# Recognizing a Chlorobiaceae TPR repeat with an antibody Fv

A surface that mixes positive charges with nonpolar groups poses a double problem: a partner must cover the oily parts while compensating any charge that it strips of water. The largely helical site on this tetratricopeptide repeat (TPR) protein from Chlorobiaceae was such a surface. All structures and binding outcomes described here came from prediction, and none was measured.

Target sequence: MSGSVQFSTAILLLTLLLTAAEPAAGPLTAEEYYLSGKAKYHLKDYTGAIEDYNRAIELAPEVAKFFGSRGAAKRKLGDKRAAIADAQQAARLGDRQAQRILRFFGYDW

Starting Fv: VH: QVQLVQSGAEVKKPGASVKVSCKAFGYTFTDGQIHWVRQAPGQGLEWVGWIDADAGVTRYAQKFQGRVTMTRDTSISTAYMELSRLRSDDTAVYYCARAKEFYFLDALDYWGQGTMVTVSS VL: DIQMTQSPSSVSASVGDRVTIACQASQSVSSFVNWYQQRPGKAPQLLIYKASNLQSGVPSRFSGSGSGTDFTLTINSLQPEDFATYYCQQDWSEPWTFGGGTKLEIK

The two are predicted to dock like this:
Amino acid sequence: MSGSVQFSTAILLLTLLLTAAEPAAGPLTAEEYYLSGKAKYHLKDYTGAIEDYNRAIELAPEVAKFFGSRGAAKRKLGDKRAAIADAQQAARLGDRQAQRILRFFGYDW
Amino acid sequence: QVQLVQSGAEVKKPGASVKVSCKAFGYTFTDGQIHWVRQAPGQGLEWVGWIDADAGVTRYAQKFQGRVTMTRDTSISTAYMELSRLRSDDTAVYYCARAKEFYFLDALDYWGQGTMVTVSS
Amino acid sequence: DIQMTQSPSSVSASVGDRVTIACQASQSVSSFVNWYQQRPGKAPQLLIYKASNLQSGVPSRFSGSGSGTDFTLTINSLQPEDFATYYCQQDWSEPWTFGGGTKLEIK
Repeated sequence: MSGSVQFSTAILLLTLLLTAAEPAAGPLTAEEYYLSGKAKYHLKDYTGAIEDYNRAIELAPEVAKFFGSRGAAKRKLGDKRAAIADAQQAARLGDRQAQRILRFFGYDW
Repeated sequence: QVQLVQSGAEVKKPGASVKVSCKAFGYTFTDGQIHWVRQAPGQGLEWVGWIDADAGVTRYAQKFQGRVTMTRDTSISTAYMELSRLRSDDTAVYYCARAKEFYFLDALDYWGQGTMVTVSS
Repeated sequence: DIQMTQSPSSVSASVGDRVTIACQASQSVSSFVNWYQQRPGKAPQLLIYKASNLQSGVPSRFSGSGSGTDFTLTINSLQPEDFATYYCQQDWSEPWTFGGGTKLEIK
């Protein structure tokens, strides 16, 4: 049971190298784009939020919350038809809040 | 409790501008939209546009595009509508109204008392 | 633009009567129709939103129905305070447009 692994510069450098490595999925993940979009939404940059949500959807088109959030931003810009379409897609992906809202307004999805 | 109080009546000459104010009470002003609707004497209602009180995003009916400007001052919970290059057919009562913001609804649930704008030479 | 056509333009009725006011959209507005009451010299007041939902504080004698292009406002058992002008309005597609109004008068 004697393996003295030198506490060494090599372990520290490997740790630093790993922490400096680029993400495997390119510059940003779908979730990172989504969080960026939410931050822009809170700053009232609804156009910028939609752009980030578009990128999140491109990377992960099955994630209901991306459509729900994009719909909310489109609603803030007055694009009601596009907001309803995004709510419908969120509902198809299992978003129960979107389902309840659409049912209230008499829409299928 | 919700109340919208508008500025007083205005008399203007053709070619002038008018700016009407709408002060909100009894709710969080930044939670929704203020719409502007006008009514010429003896006539029906005509939508002019809206402003989002929080972000300042505006939408105008195409008929008014280029002549109307909507602004707001969140520190005093007040929305404004300015209409330029006035004509005699702009003579109307101008109402501000709050949109009942609930997902996709834009129903106008509270209205100001109206501001008469008279355009005459 | 979506045209909203109201009928009749005026109606004469007695206290206690039942009155129906029709509103037709030039294309589908789903259920996005609101109804307003305007008493003489006063601002409009919201009665019905999204075709059939009663605004808070509005008496239950008012009701709305319809979807697509055809909508109705019904007033059961008219009261003296109901004599006013009524407007339908669509909030489906900008510009938001109003019907021409229906003036309800005492017979």

Binder residues carry the label VH or VL, and unlabelled residues belong to the target. Numbering is sequential along each chain and follows no antibody scheme. Each design was built on, and compared with, the best one so far, called the working design.

## VH F104->M

VH F104, in CDR-H3, lay against K80, A83, I84, I101 and F105, and its backbone hydrogen-bonded to K80. With methionine in its place, the predicted hold on the target loosened greatly. No reliable complex emerged, suggesting that a flexible thioether could not replace the broad ring.

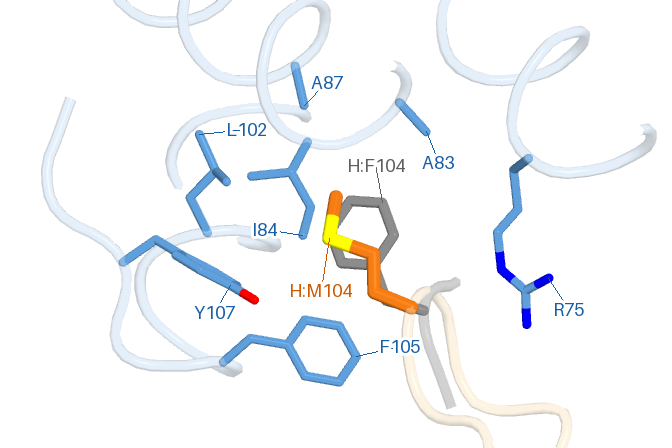
VH F104->M is shown near target A83, I84 and F105, with the old side chain gray, the new one orange and target residues blue. Here and below, any dashes link polar atoms that lie close in one sampled model; the text counts only contacts that most of the models share.

## VH F104->L

Leucine replaced the same ring among I84, I101 and F105. This variant's predicted affinity was far lower than the working design's, and its placement was uncertain. Hydrophobicity alone seemed insufficient without phenylalanine's size and flat shape.

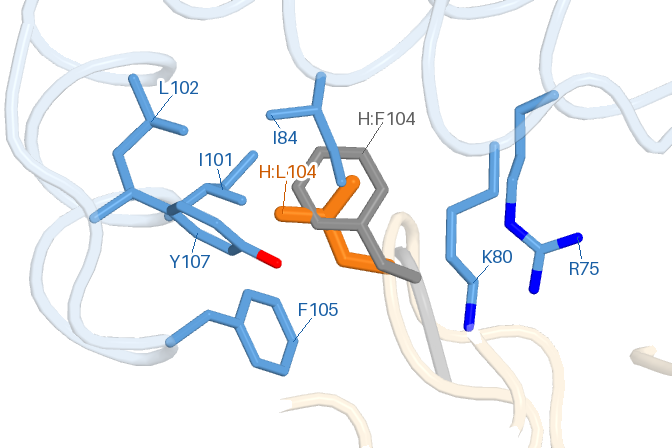
VH F104->L is shown with target K80, I84, I101 and F105.

## VH Y103->R

Arginine replaced VH Y103, which touched I101 and F105 and bonded to R75 through its backbone. Binding was predicted to weaken. No dependable arrangement was found, but a positive charge probably suited neither the nonpolar patch nor nearby R75.

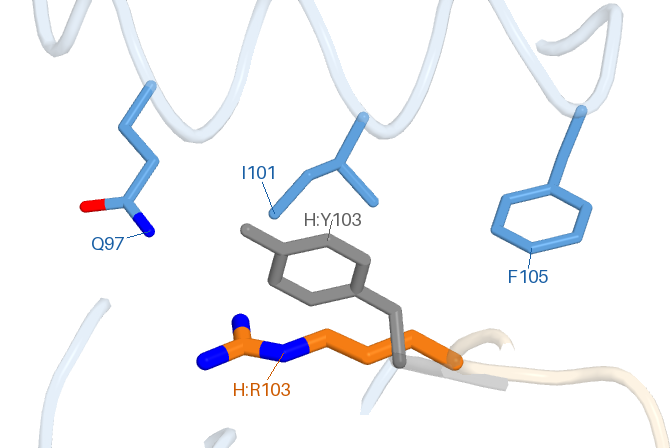
VH Y103->R is shown with target Q97, I101 and F105.

## VH D54->S

VH D54, in CDR-H2, formed a salt bridge with K44. Grafting in serine left the modelled grip about the same. Serine still touched K44, and VH F102 gained contact with F105, so the ion pair appeared dispensable. The starting Fv remained the working design.

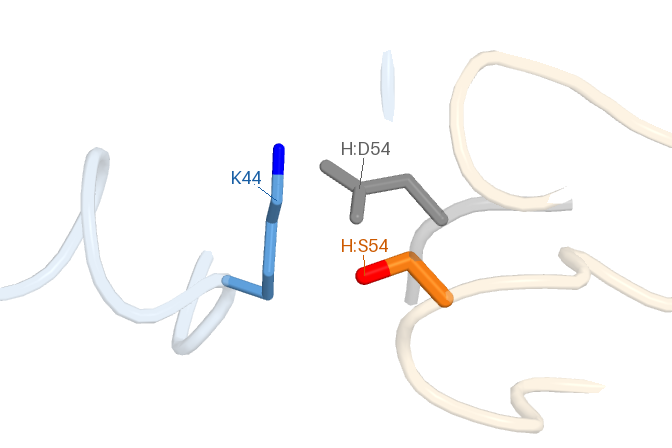
VH D54->S is shown beside target K44.

## VL F32->W

VL F32, in CDR-L1, rested against K80, F105 and Y107. With tryptophan there, the predicted hold tightened, and the substitution was kept. The indole still met K80 and F105 and now hydrogen-bonded to Y107. VL W92 gained contact with K80, while it and VL S30 lost their packing against Y107. A larger ring bearing a hydrogen-bond donor plausibly suited this partly polar spot.

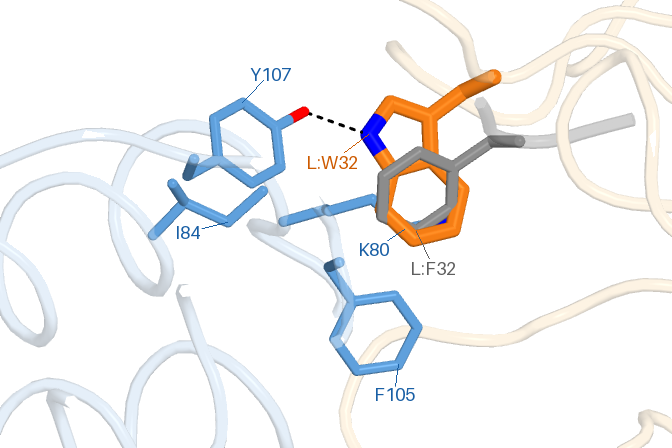
VL F32->W is shown with target K80, I84, F105 and Y107.

## VH D106->G

Glycine replaced VH D106, the CDR-H3 carboxylate that paired with both R75 and K80. The variant's computed affinity was far lower, and no convincing complex formed. Removing the counter-charge probably made both cations costly to cover, and glycine may also have slackened the loop.

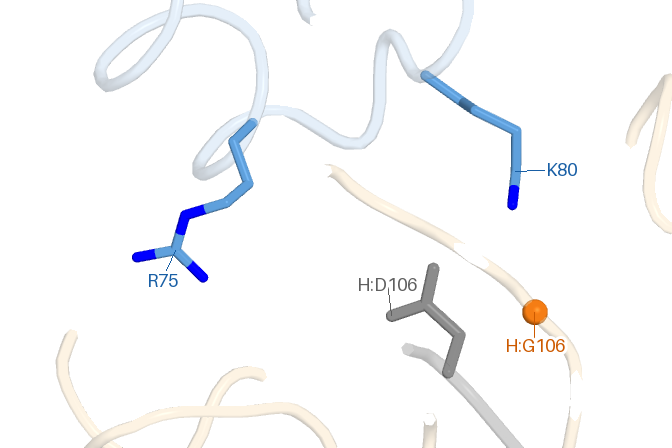
VH D106->G is shown with target R75 and K80.

## VH A55->S

VH A55, which touched K44 from CDR-H2, became serine. Predicted binding improved, and serine joined the working design. It touched K44 just as alanine had, so the contacts did not explain the gain.

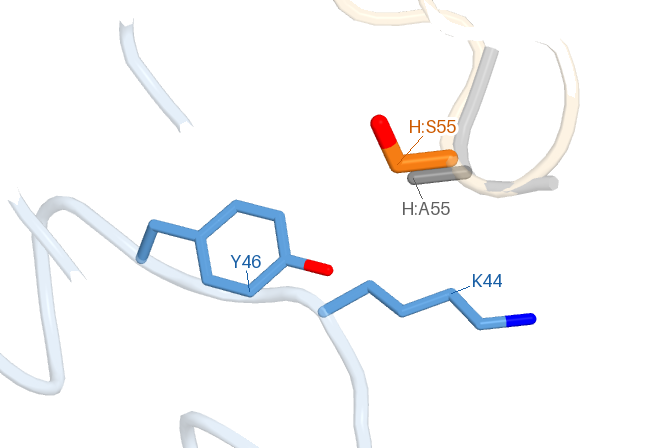
VH A55->S is shown with target K44 and Y46.

## VH Q33->R

VH Q33, in CDR-H1, had no consistent contact with the target. Introducing arginine improved the modelled grip, and it was carried forward. Arginine hydrogen-bonded to the backbone of R75. VH S55 also met Y46, while VH D54 lost packing against K44 and VH F104 against K80. The longer side chain likely helped by reaching a carbonyl that glutamine had not engaged.

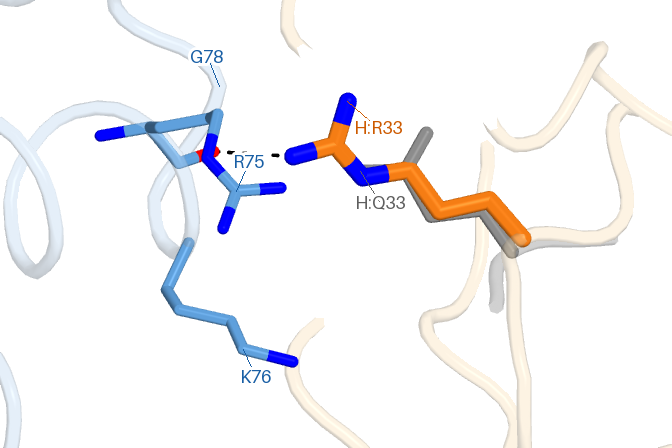
VH Q33->R is shown with target R75, K76 and G78.

## VH W50->N

VH W50, in CDR-H2, covered L77 and G78. With asparagine instead, the predicted hold loosened sharply. Asparagine made no lasting contact, and VH R33 moved its hydrogen bond from the backbone of R75 to that of K76. New packing of VH F104 on K80 and VL W32 on Y107 apparently could not offset losing the broad indole face.

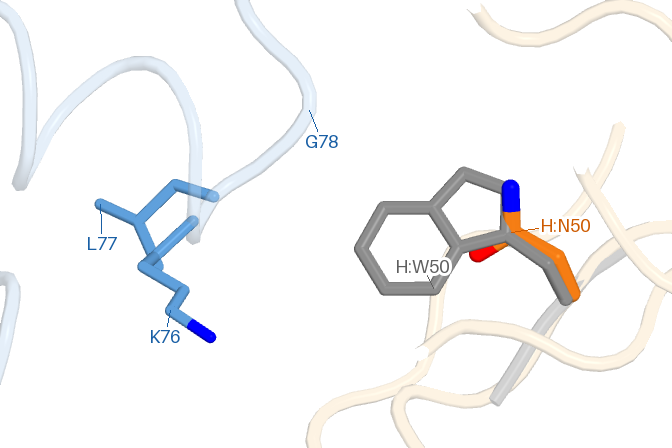
VH W50->N is shown with target K76, L77 and G78.

## VL W96->H

Histidine replaced VL W96, a CDR-L3 residue without a regular partner on the target. This variant had higher predicted affinity and became the working design. Histidine found no such partner either, and VH R59 lost its hydrogen bond to the L77 backbone. The contacts left the gain unexplained, although an indirect effect on loop packing was possible.

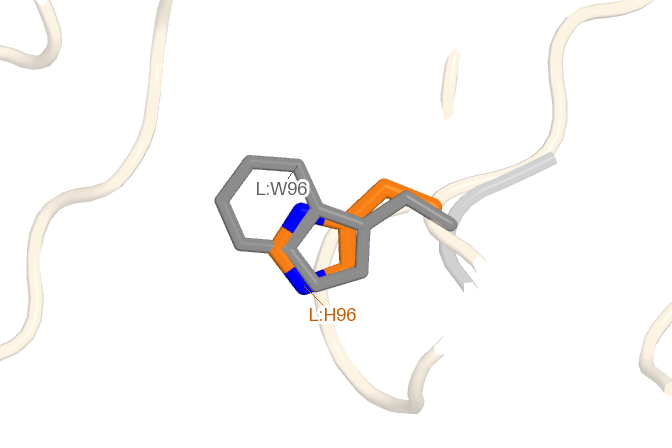
VL W96->H is shown with no target residue close enough to draw.

## VL D91->M

VL D91, in CDR-L3, held K80 through a salt bridge and a backbone hydrogen bond. For methionine at this position, the prediction was much weaker binding. The complex could not be placed with confidence, plausibly because K80, surrounded by aromatic rings, needed this carboxylate as well as VH D106.

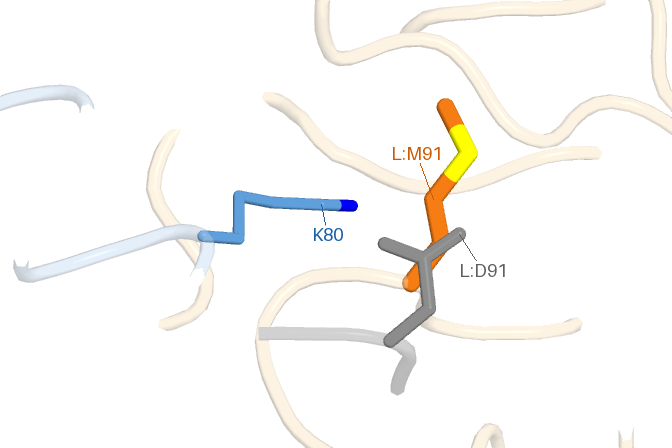
VL D91->M is shown beside target K80.

## VL E94->D

VL E94, also in CDR-L3, only grazed G78. Shortening it to aspartate left the expected grip essentially unchanged, and glutamate stayed. Aspartate had no persistent target contact. Elsewhere, VH R59 regained its bond to the L77 backbone, VH R72 approached the like-charged K44, and VL W92 lost touch with I84. The acid's length seemed to matter little at this edge.

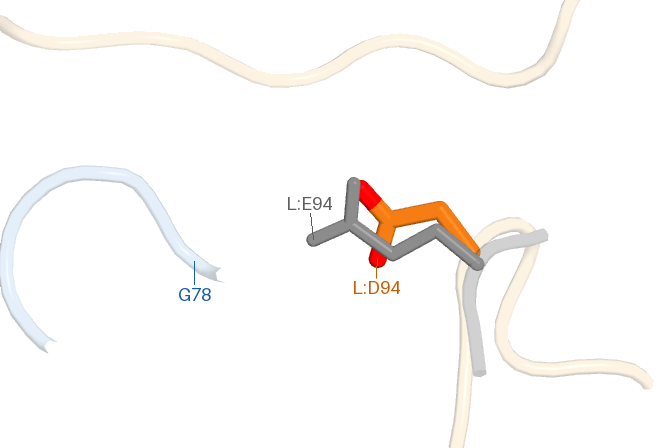
VL E94->D is shown near target G78.

## VH Y103->W

Tryptophan replaced VH Y103 against I101 and F105. The variant's predicted affinity was similar to the working design's, so tyrosine was retained. Tryptophan preserved both contacts and the backbone bond to R75, and also reached Q97. Given the arginine result, the position appeared to favor an aromatic face without rewarding extra size.

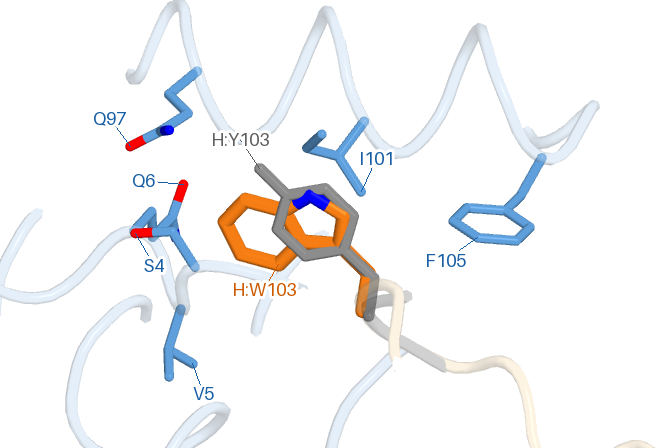
VH Y103->W is shown with target Q97, I101 and F105.

## VL W32->F

VL W32 now touched K80, I84 and F105 and hydrogen-bonded to Y107. On returning to phenylalanine, computed binding weakened. The smaller ring met K80, F105 and Y107 but lacked the hydrogen bond and the I84 contact, and VL W92 lost contact with K80. This supported the inference that the indole's donor and breadth were useful.

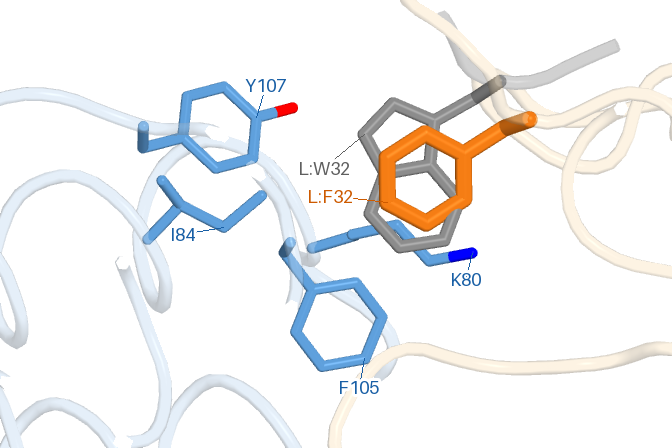
VL W32->F is shown with target K80, I84, F105 and Y107.

## VH R33->E

VH R33 bonded to the backbone of R75 while lying close to that residue's positive charge. Grafting glutamate into this position greatly loosened the predicted grip, leaving no trustworthy model of the complex. Although opposite in charge to R75, glutamate could not donate a hydrogen bond as arginine or glutamine could, and it may have repelled the binder's own acids.

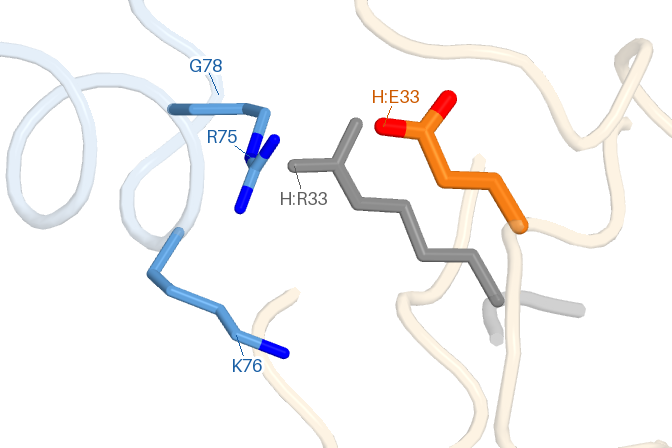
VH R33->E is shown with target R75, K76 and G78.

## VH Q33->R/A55->S with VL F32->W/W96->H

The best design combined these four substitutions and was predicted to bind far better than the starting Fv.

Final Fv: VH: QVQLVQSGAEVKKPGASVKVSCKAFGYTFTDGRIHWVRQAPGQGLEWVGWIDADSGVTRYAQKFQGRVTMTRDTSISTAYMELSRLRSDDTAVYYCARAKEFYFLDALDYWGQGTMVTVSS VL: DIQMTQSPSSVSASVGDRVTIACQASQSVSSWVNWYQQRPGKAPQLLIYKASNLQSGVPSRFSGSGSGTDFTLTINSLQPEDFATYYCQQDWSEPHTFGGGTKLEIK

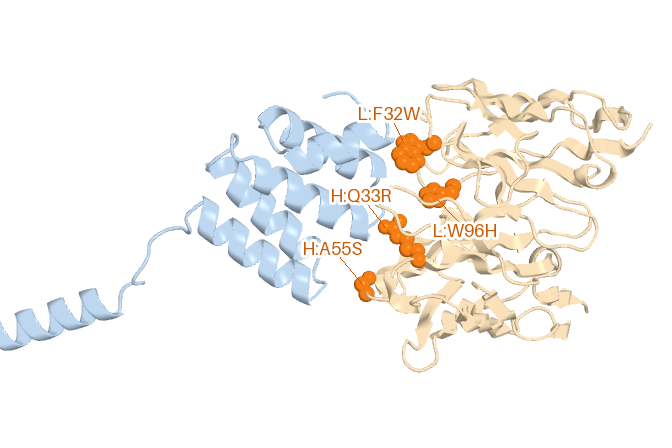
The whole final complex is shown with the target pale blue, the binder pale orange and the substituted side chains as orange spheres.

The predictions favored an aromatic core. At VH 104 they preferred phenylalanine against I84, I101 and F105, and at VH 103 either tyrosine or tryptophan. Tryptophan suited both VH 50, over L77 and G78, and VL 32, where it could hydrogen-bond to Y107.

Beside that core, they favored aspartates at VH 106 and VL 91 to balance R75 and K80, and arginine at VH 33 to reach the R75 backbone. Serine at VH 55 and histidine at VL 96 helped for unclear reasons, while VH 54 and VL 94 tolerated the substitutions tried. The predictions argued against trading the contacting rings for nonaromatic side chains, removing either acid that paired with K80, or placing an acid at VH 33 merely because the target nearby was positive.